The target was a YraN family protein with the sequence: MNRRNIGSLYEEIAVNYLKDNNYTIIEQNFRCKAGEIDIIAFKDGILRFVEVKYRKDTKYGYAVSAVTDHKKHRLEKAAMWYLNIHSEFQEMQCSFDVIAIQGDNVEYIFNSFSSF

The starting design was a minibinder of 65 residues: MVERTINIPLSSGRVIEVEIDSNGRPHLPENVSEKEFMDFIQSPDADNPETFEKLKEVFRLMRKR

This is the structural model for those sequences.
Amino acid sequence: MNRRNIGSLYEEIAVNYLKDNNYTIIEQNFRCKAGEIDIIAFKDGILRFVEVKYRKDTKYGYAVSAVTDHKKHRLEKAAMWYLNIHSEFQEMQCSFDVIAIQGDNVEYIFNSFSSF
Amino acid sequence: MVERTINIPLSSGRVIEVEIDSNGRPHLPENVSEKEFMDFIQSPDADNPETFEKLKEVFRLMRKR
Repeated sequence: MNRRNIGSLYEEIAVNYLKDNNYTIIEQNFRCKAGEIDIIAFKDGILRFVEVKYRKDTKYGYAVSAVTDHKKHRLEKAAMWYLNIHSEFQEMQCSFDVIAIQGDNVEYIFNSFSSF
Repeated sequence: MVERTINIPLSSGRVIEVEIDSNGRPHLPENVSEKEFMDFIQSPDADNPETFEKLKEVFRLMRKR
């Protein structure tokens, strides 16, 4: 039996959530020299670059785990490269989204930061 | 016809001058191919915030026009 790391488990949960909400999964775990993208999905005419992250509770509520500037930077570079090698998506509107997972709760955050 | 220029500074001291025509379309310098431009995005130069914002602006214009 193959073992899954924690990141792979959270990614599977995110993919199932997207499928259940009628998203089309284009690609998972896209990697290039500049960075990586957890999930690339499509819905409503928008190509969505999705980051999957785990949220922790705190004593006073959720600790907001924003996408760091470094991660945002790498995600943008990877997305630019992806669009370059997939000319069929070149003119498509894009969105950088986040799926935040806490226990069994899944929250989808559309357009979590400004993009190209 | 050149309406404006976007100057992309590189760590070498080189500046890539991208001309934007009246239709908003970017024109890379003759000595910079589109492939080489994309290579800059994957290079350490893209780690400089000013450089990356310029690269991103040119990329956005290339996609739309």

No experiment stands behind the structures and binding outcomes described here; all were computed.

The first mutant made the edit Asn48Ser in the starting design, which served as the template, meaning the best design so far. Asn48 lay in a binder loop and had no lasting contact with the target. The edit was predicted to leave the binder about as potent as the template. Ser48 found no partner either, which probably explains the indifference, and Asn48 was retained.

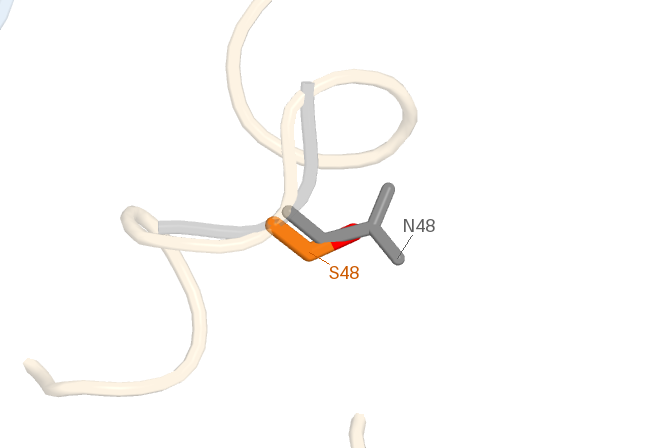
Asn48Ser is shown with the old side chain gray and the new one orange; target residues, blue in the close-ups, are too distant to appear here. Here and below, any dashes link polar atoms that lie close in one sampled model; the text goes by what most predictions agree on, which may be fewer bonds.

Phe52Met altered the binder's second helix, where Phe52 rested against the target's His73, Glu76, Lys77 and Met80. In the prediction, this mutant looked like a worse binder than the template. Met52 still reached Lys77 and Met80 but lost His73 and Glu76, and the backbone of binder Ala46 no longer hydrogen-bonded to His73. A flexible chain probably covered this stretch of target helix less well than a broad, rigid ring.

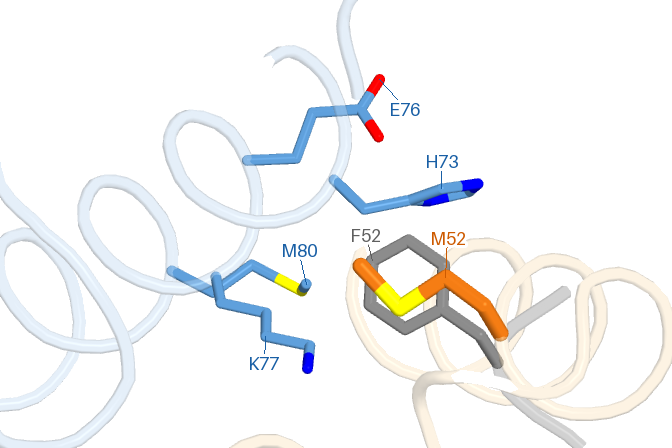
Phe52Met is shown with target His73, Glu76, Lys77 and Met80.

Ile41Trp enlarged a residue in the binder's first helix that lay against target Lys77 and Met80. Predicted binding went down. Trp41 touched only Met80, while binder Met38 parted from target Met80 and binder Arg63 from target Leu83. The indole may have been too bulky to settle where isoleucine had fitted.

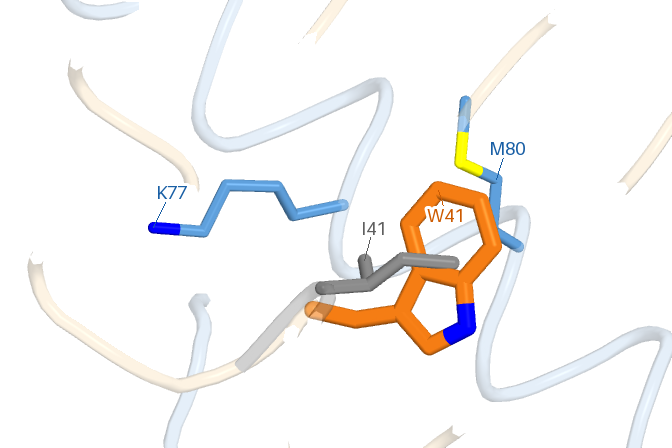
Ile41Trp is shown with target Lys77 and Met80.

Phe52Glu put an acid in place of the ring that covered target His73, Glu76, Lys77 and Met80. With this edit, the target was expected to find the binder a far looser partner. The mutant could not be placed reliably on the target, so its contacts were unknown. Plausibly, the carboxylate both removed nonpolar surface beside Met80 and brought a like charge near Glu76.

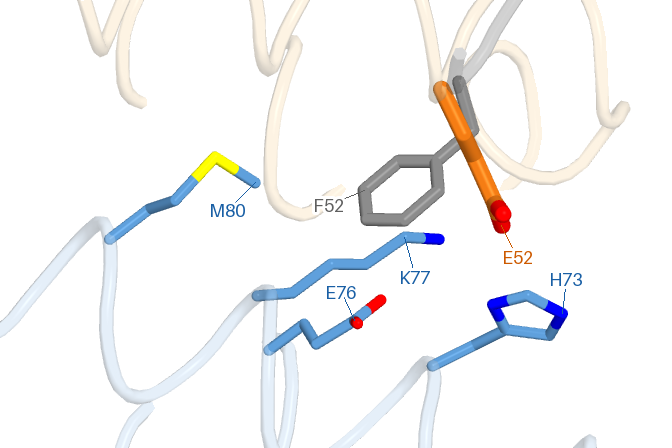
Phe52Glu is shown with target His73, Glu76, Lys77 and Met80.

Phe59Gly removed a side chain of the second helix that nestled among target Met80, Leu83 and Phe116. Computed binding after the edit was far weaker, and no trustworthy arrangement of the complex emerged. Glycine would leave this hydrophobic patch uncovered and could also destabilize the binder's helix; either effect might account for the loss.

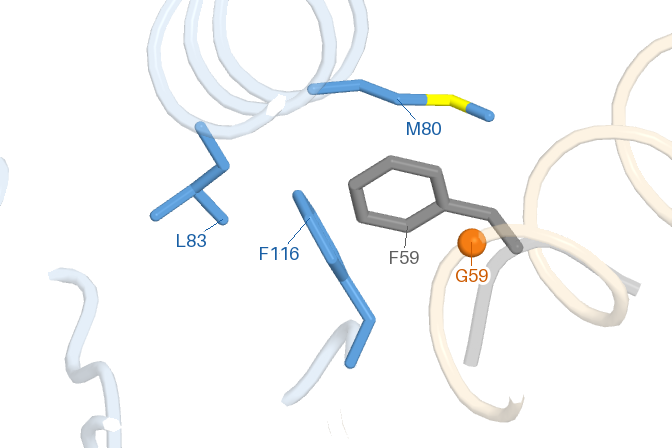
Phe59Gly is shown with target Met80, Leu83 and Phe116.

Glu34Arg reversed a charge in the first helix, where the glutamate had made no persistent contact with the target. The predictions suggested that this rendered the binder more potent than the template. Arg34 only grazed target Asn84 and Gln90, and binder Met38 lost its contact with target Met80. Such light contacts did not explain the gain, although a more favorable charge balance may have contributed. This mutant became the template.

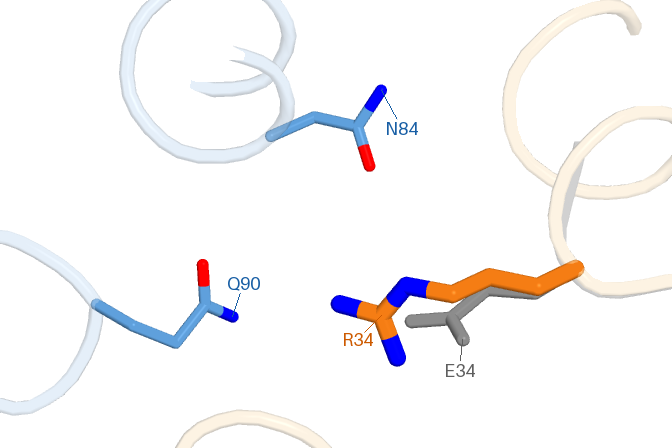
Glu34Arg is shown with target Asn84 and Gln90.

Phe52Met was then made in the template carrying Arg34, where Phe52 still lay against target His73, Glu76, Lys77 and Met80. The modelled mutant again looked like a worse binder. Met52 kept His73, Lys77 and Met80 but missed Glu76. New contacts elsewhere, including binder Pro49 against target His73, evidently did not compensate, which strengthened the inference that the site preferred a ring.

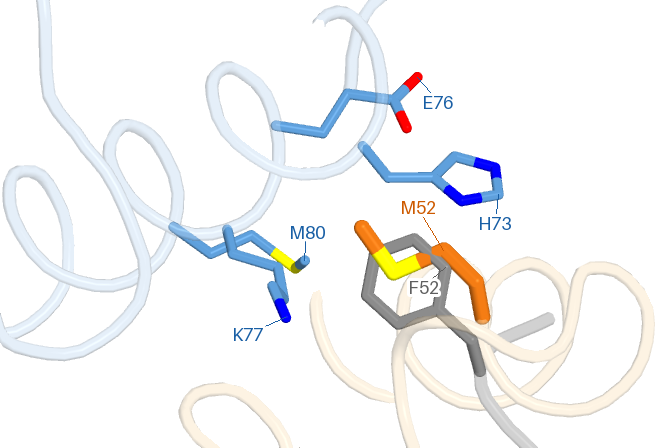
Phe52Met, in the Arg34 template, is shown with target His73, Glu76, Lys77 and Met80.

Ala46Gly trimmed a binder loop residue whose backbone hydrogen-bonded to target His73. Predicted binding stayed about where it was. Gly46 made the same bond, which needs no side chain, so the methyl group appeared dispensable. Some neighboring contacts rearranged without net benefit, and the template kept Ala46.

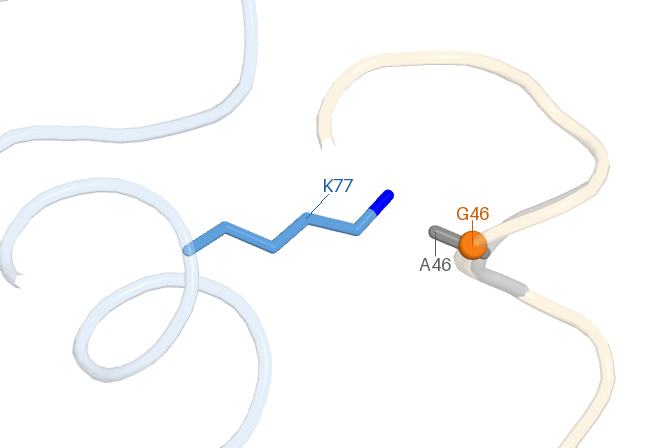
Ala46Gly is shown with target Lys77.

Arg60Val replaced a residue of the second helix that leaned on target Phe116. The target was expected to find this binder an essentially unchanged partner. Val60 also touched Phe116, suggesting that the contact needed only some aliphatic surface and owed little to the positive charge. The edit was not carried forward.

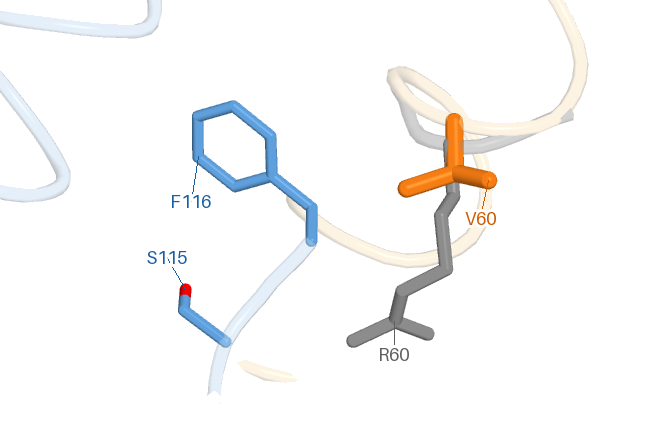
Arg60Val is shown with target Ser115 and Phe116.

Arg63Gln fell in the binder's C-terminal loop, where the arginine lay against target Leu83 and Gln90 and hydrogen-bonded to the backbone of Gln90 and Met92. Binding after the edit was predicted to be weaker. Gln63 merely brushed target Leu83, Gln90 and Glu91, and the hydrogen bonds were gone. The shorter, neutral amide probably could not engage the target's backbone carbonyls as the guanidinium group had.

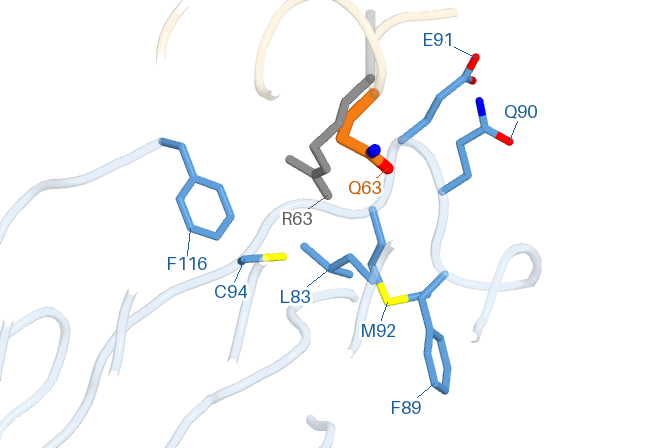
Arg63Gln is shown with target Leu83, Phe89 through Met92, Cys94 and Phe116.

Phe52Tyr added a hydroxyl to the ring that faced target His73, Glu76, Lys77 and Met80. By computation, the binder remained about as potent as the template. Tyr52 preserved the packing with His73, Lys77 and Met80 and hydrogen-bonded to Glu76, so the aromatic ring seemed to be the important feature. The bond from binder Ala46 to His73 disappeared here too, making its loss an unlikely sole cause of the methionine results. Phe52 stayed in the template.

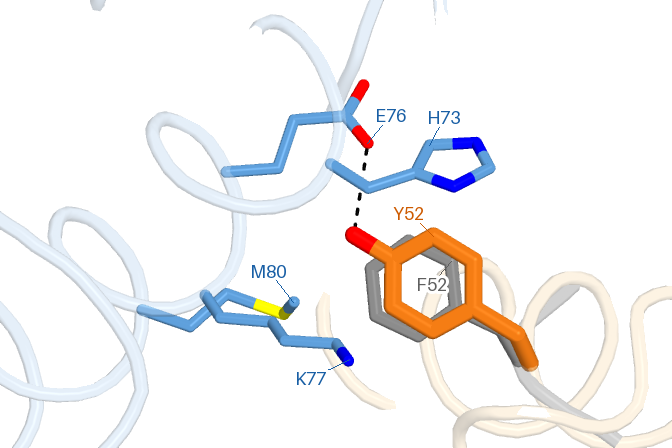
Phe52Tyr is shown with target His73, Glu76, Lys77 and Met80.

Met38Ala shortened a side chain of the first helix that contacted target Trp81 and Asn84. In the prediction, this mutant looked like a far better binder than the template. Ala38 touched only Trp81, but other binder residues gained partners. Arg34 now hydrogen-bonded to target Gln90 and, through its backbone, to target Asn84, while Arg25, in the third strand, formed a salt bridge with target Glu91. Binder Ala46 let go of target His73, and binder Arg63 of target Leu83. Methionine had probably acted as a spacer whose removal let the surrounding polar groups meet. The mutant, carrying both Arg34 and Ala38, became the template.

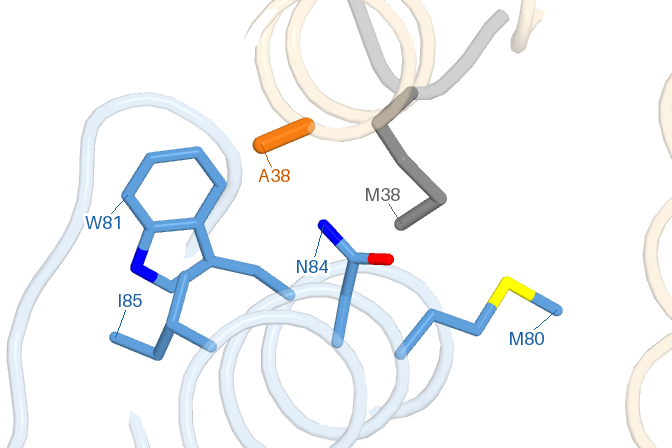
Met38Ala is shown with target Met80, Trp81, Asn84 and Ile85.

Arg63Phe replaced an arginine that, in this template, hydrogen-bonded to the backbone of target Gln90 and Met92 and rested against target Gln93 and Phe116. The target was expected to find the mutant a looser partner. Phe63 lay against target Leu83, Gln90 and Glu91 but could donate no side-chain hydrogen bonds, and neighboring binder Lys64 lost its hold on Glu91. Nonpolar packing apparently did not substitute for polar recognition of this target loop.

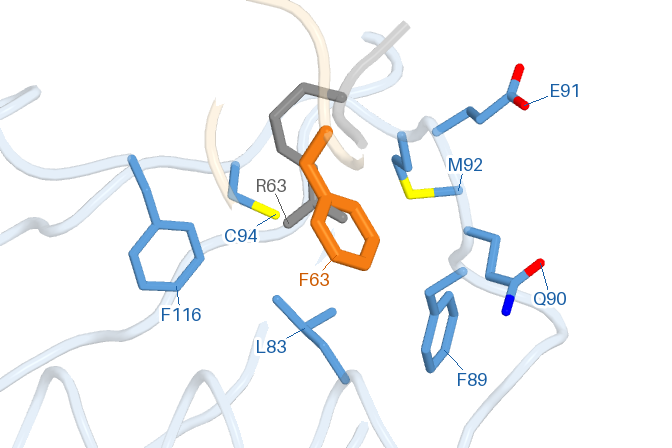
Arg63Phe is shown with target Leu83, Phe89 through Met92, Cys94 and Phe116.

Arg63Asn exchanged the same arginine, with its bonds to the backbone of target Gln90 and Met92, for a short amide. Modelled binding was weaker. Asn63 did bond to the target backbone, at Phe89 and Met92, and touched target Cys94, but binder Lys64 lost its backbone bonds to target Glu91 and Gln93. Together with the glutamine and phenylalanine mutants, this suggested that hydrogen bonding alone was insufficient and that arginine's reach or charge also mattered.

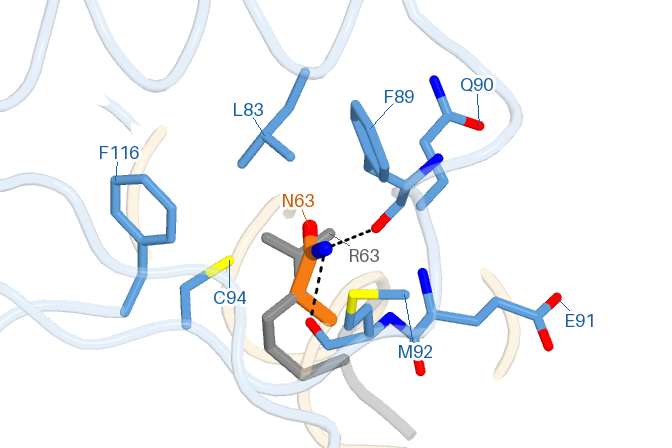
Arg63Asn is shown with target Leu83, Phe89 through Met92, Cys94 and Phe116.

Met62Arg introduced a charge in the second helix, at a residue that only skimmed target Gln90 and Glu91. The edit was predicted to render the binder less potent than the template. The binder shifted on the target, leaving Arg62 in glancing contact with target Phe116. Binder Arg25 gained hydrogen bonds, but binder Phe59 separated from Phe116 and binder Lys56 from target Met80. An edit at the margin thus seemed able to disturb the central packing.

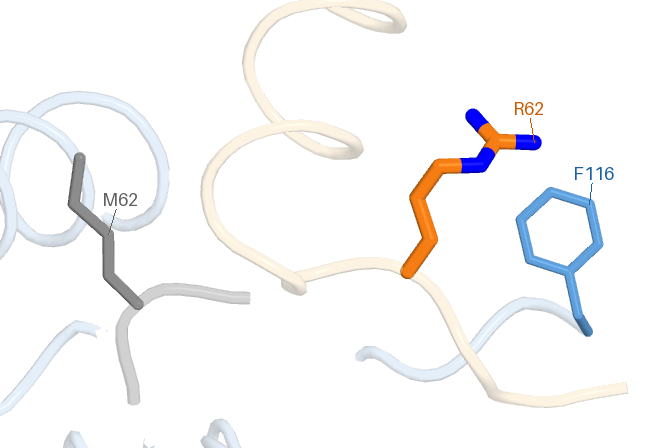
Met62Arg is shown with target Phe116, the old binder being superimposed on the new pose.

Ala38Glu placed a longer, acidic side chain where alanine sat against target Trp81. The computed mutant looked like a far worse binder than the template. Glu38 touched and hydrogen-bonded to target Asn84, but the Arg25 salt bridge and the Arg34 hydrogen bonds that the binder had gained with alanine vanished. Because methionine had also lacked them, side-chain size was the likely obstacle, perhaps compounded by the cost of partly burying a charge.

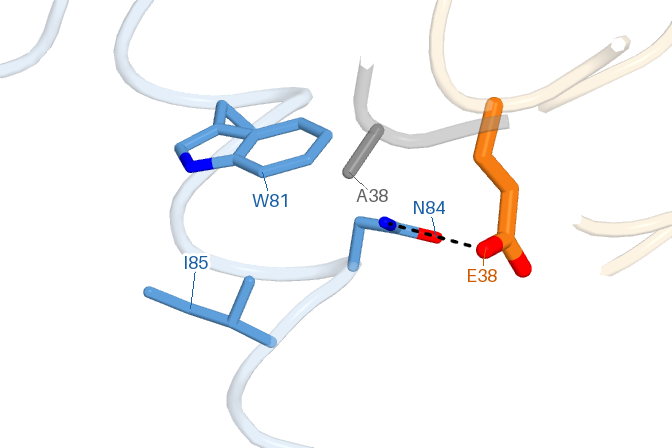
Ala38Glu is shown with target Trp81, Asn84 and Ile85.

Phe52Gln substituted a neutral, polar chain for the ring lying across target His73, Glu76, Lys77 and Met80. This mutant was predicted to be a far worse binder, and its position on the target was too uncertain for contacts to be read. Since glutamine carries no charge, repulsion was probably not the whole explanation for Phe52Glu. Loss of a large nonpolar surface fitted both results, as well as the milder penalty for methionine and the tolerance of tyrosine.

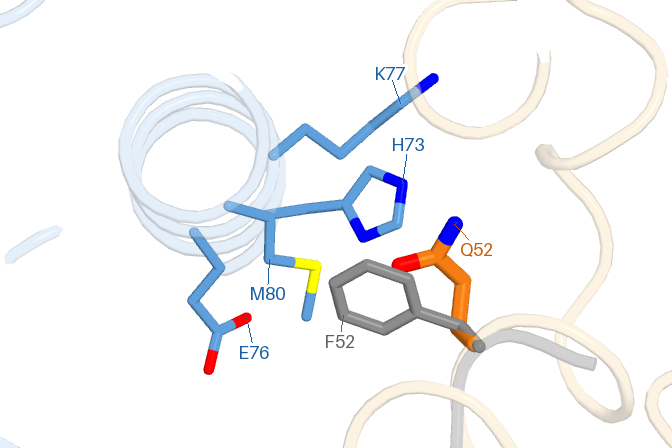
Phe52Gln, superimposed on the earlier design's pose, is shown with target His73, Glu76, Lys77 and Met80.

Ile41Asp changed a residue of the first helix that now fitted against target Met80, Trp81 and Asn84 and hydrogen-bonded through its backbone to target Lys77. Predicted binding went down sharply. Asp41 contacted Lys77 and Met80 and bonded to the backbone of Trp81, but the binder's Arg25 salt bridge and Arg34 hydrogen bonds were lost. A carboxylate was probably costly to strip of water in so hydrophobic a site. With the tryptophan result, this pointed to a need for both nonpolar character and moderate size.

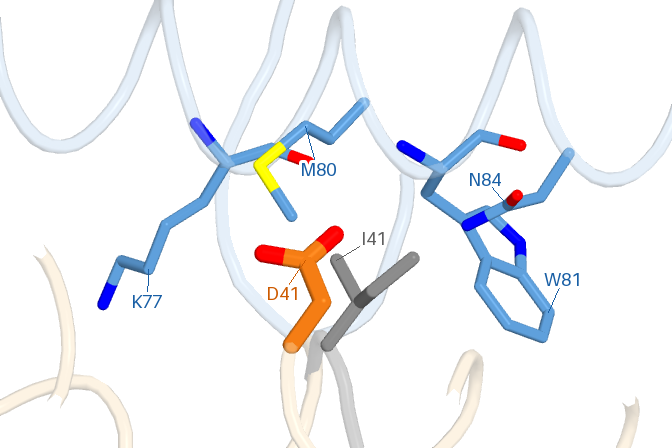
Ile41Asp is shown with target Lys77, Met80, Trp81 and Asn84.

The best design overall carried Glu34Arg and Met38Ala and was predicted to bind far better than the starting design. Its sequence was: MVERTINIPLSSGRVIEVEIDSNGRPHLPENVSRKEFADFIQSPDADNPETFEKLKEVFRLMRKR

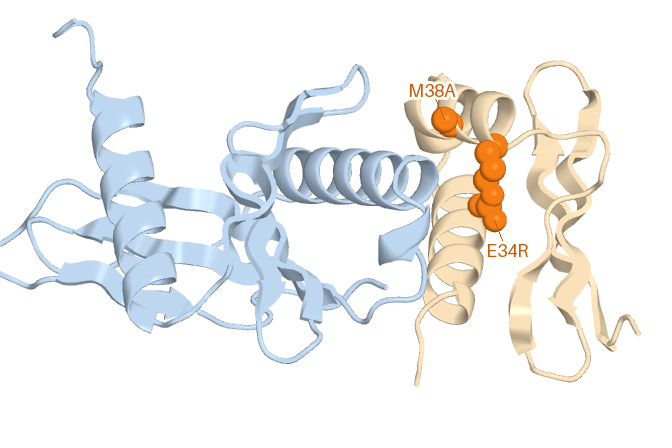
The final complex is shown with the target pale blue, the binder pale orange and the side chains changed by Glu34Arg and Met38Ala as orange spheres.

Taken together, the predictions favored a binder that covered the target surface around Met80 with well-fitted hydrophobic side chains. They preferred a medium-sized aliphatic residue at binder position 41, phenylalanine or tyrosine at 52, and retention of Phe59 against target Leu83 and Phe116. At binder position 38, facing target Trp81, they favored the small side chain of alanine, apparently because it allowed binder Arg34 to reach target Asn84 and Gln90, and binder Arg25 to reach target Glu91. Arginine was preferred to glutamate at 34 and to every replacement tried at 63, where it held the backbone of the target loop at Gln90 and Met92. Binder positions 46, 48 and 60 tolerated the edits made there. The predictions argued against long side chains at 38, great bulk or an acid at 41, loss of the ring at 52 or 59, and arginine at 62.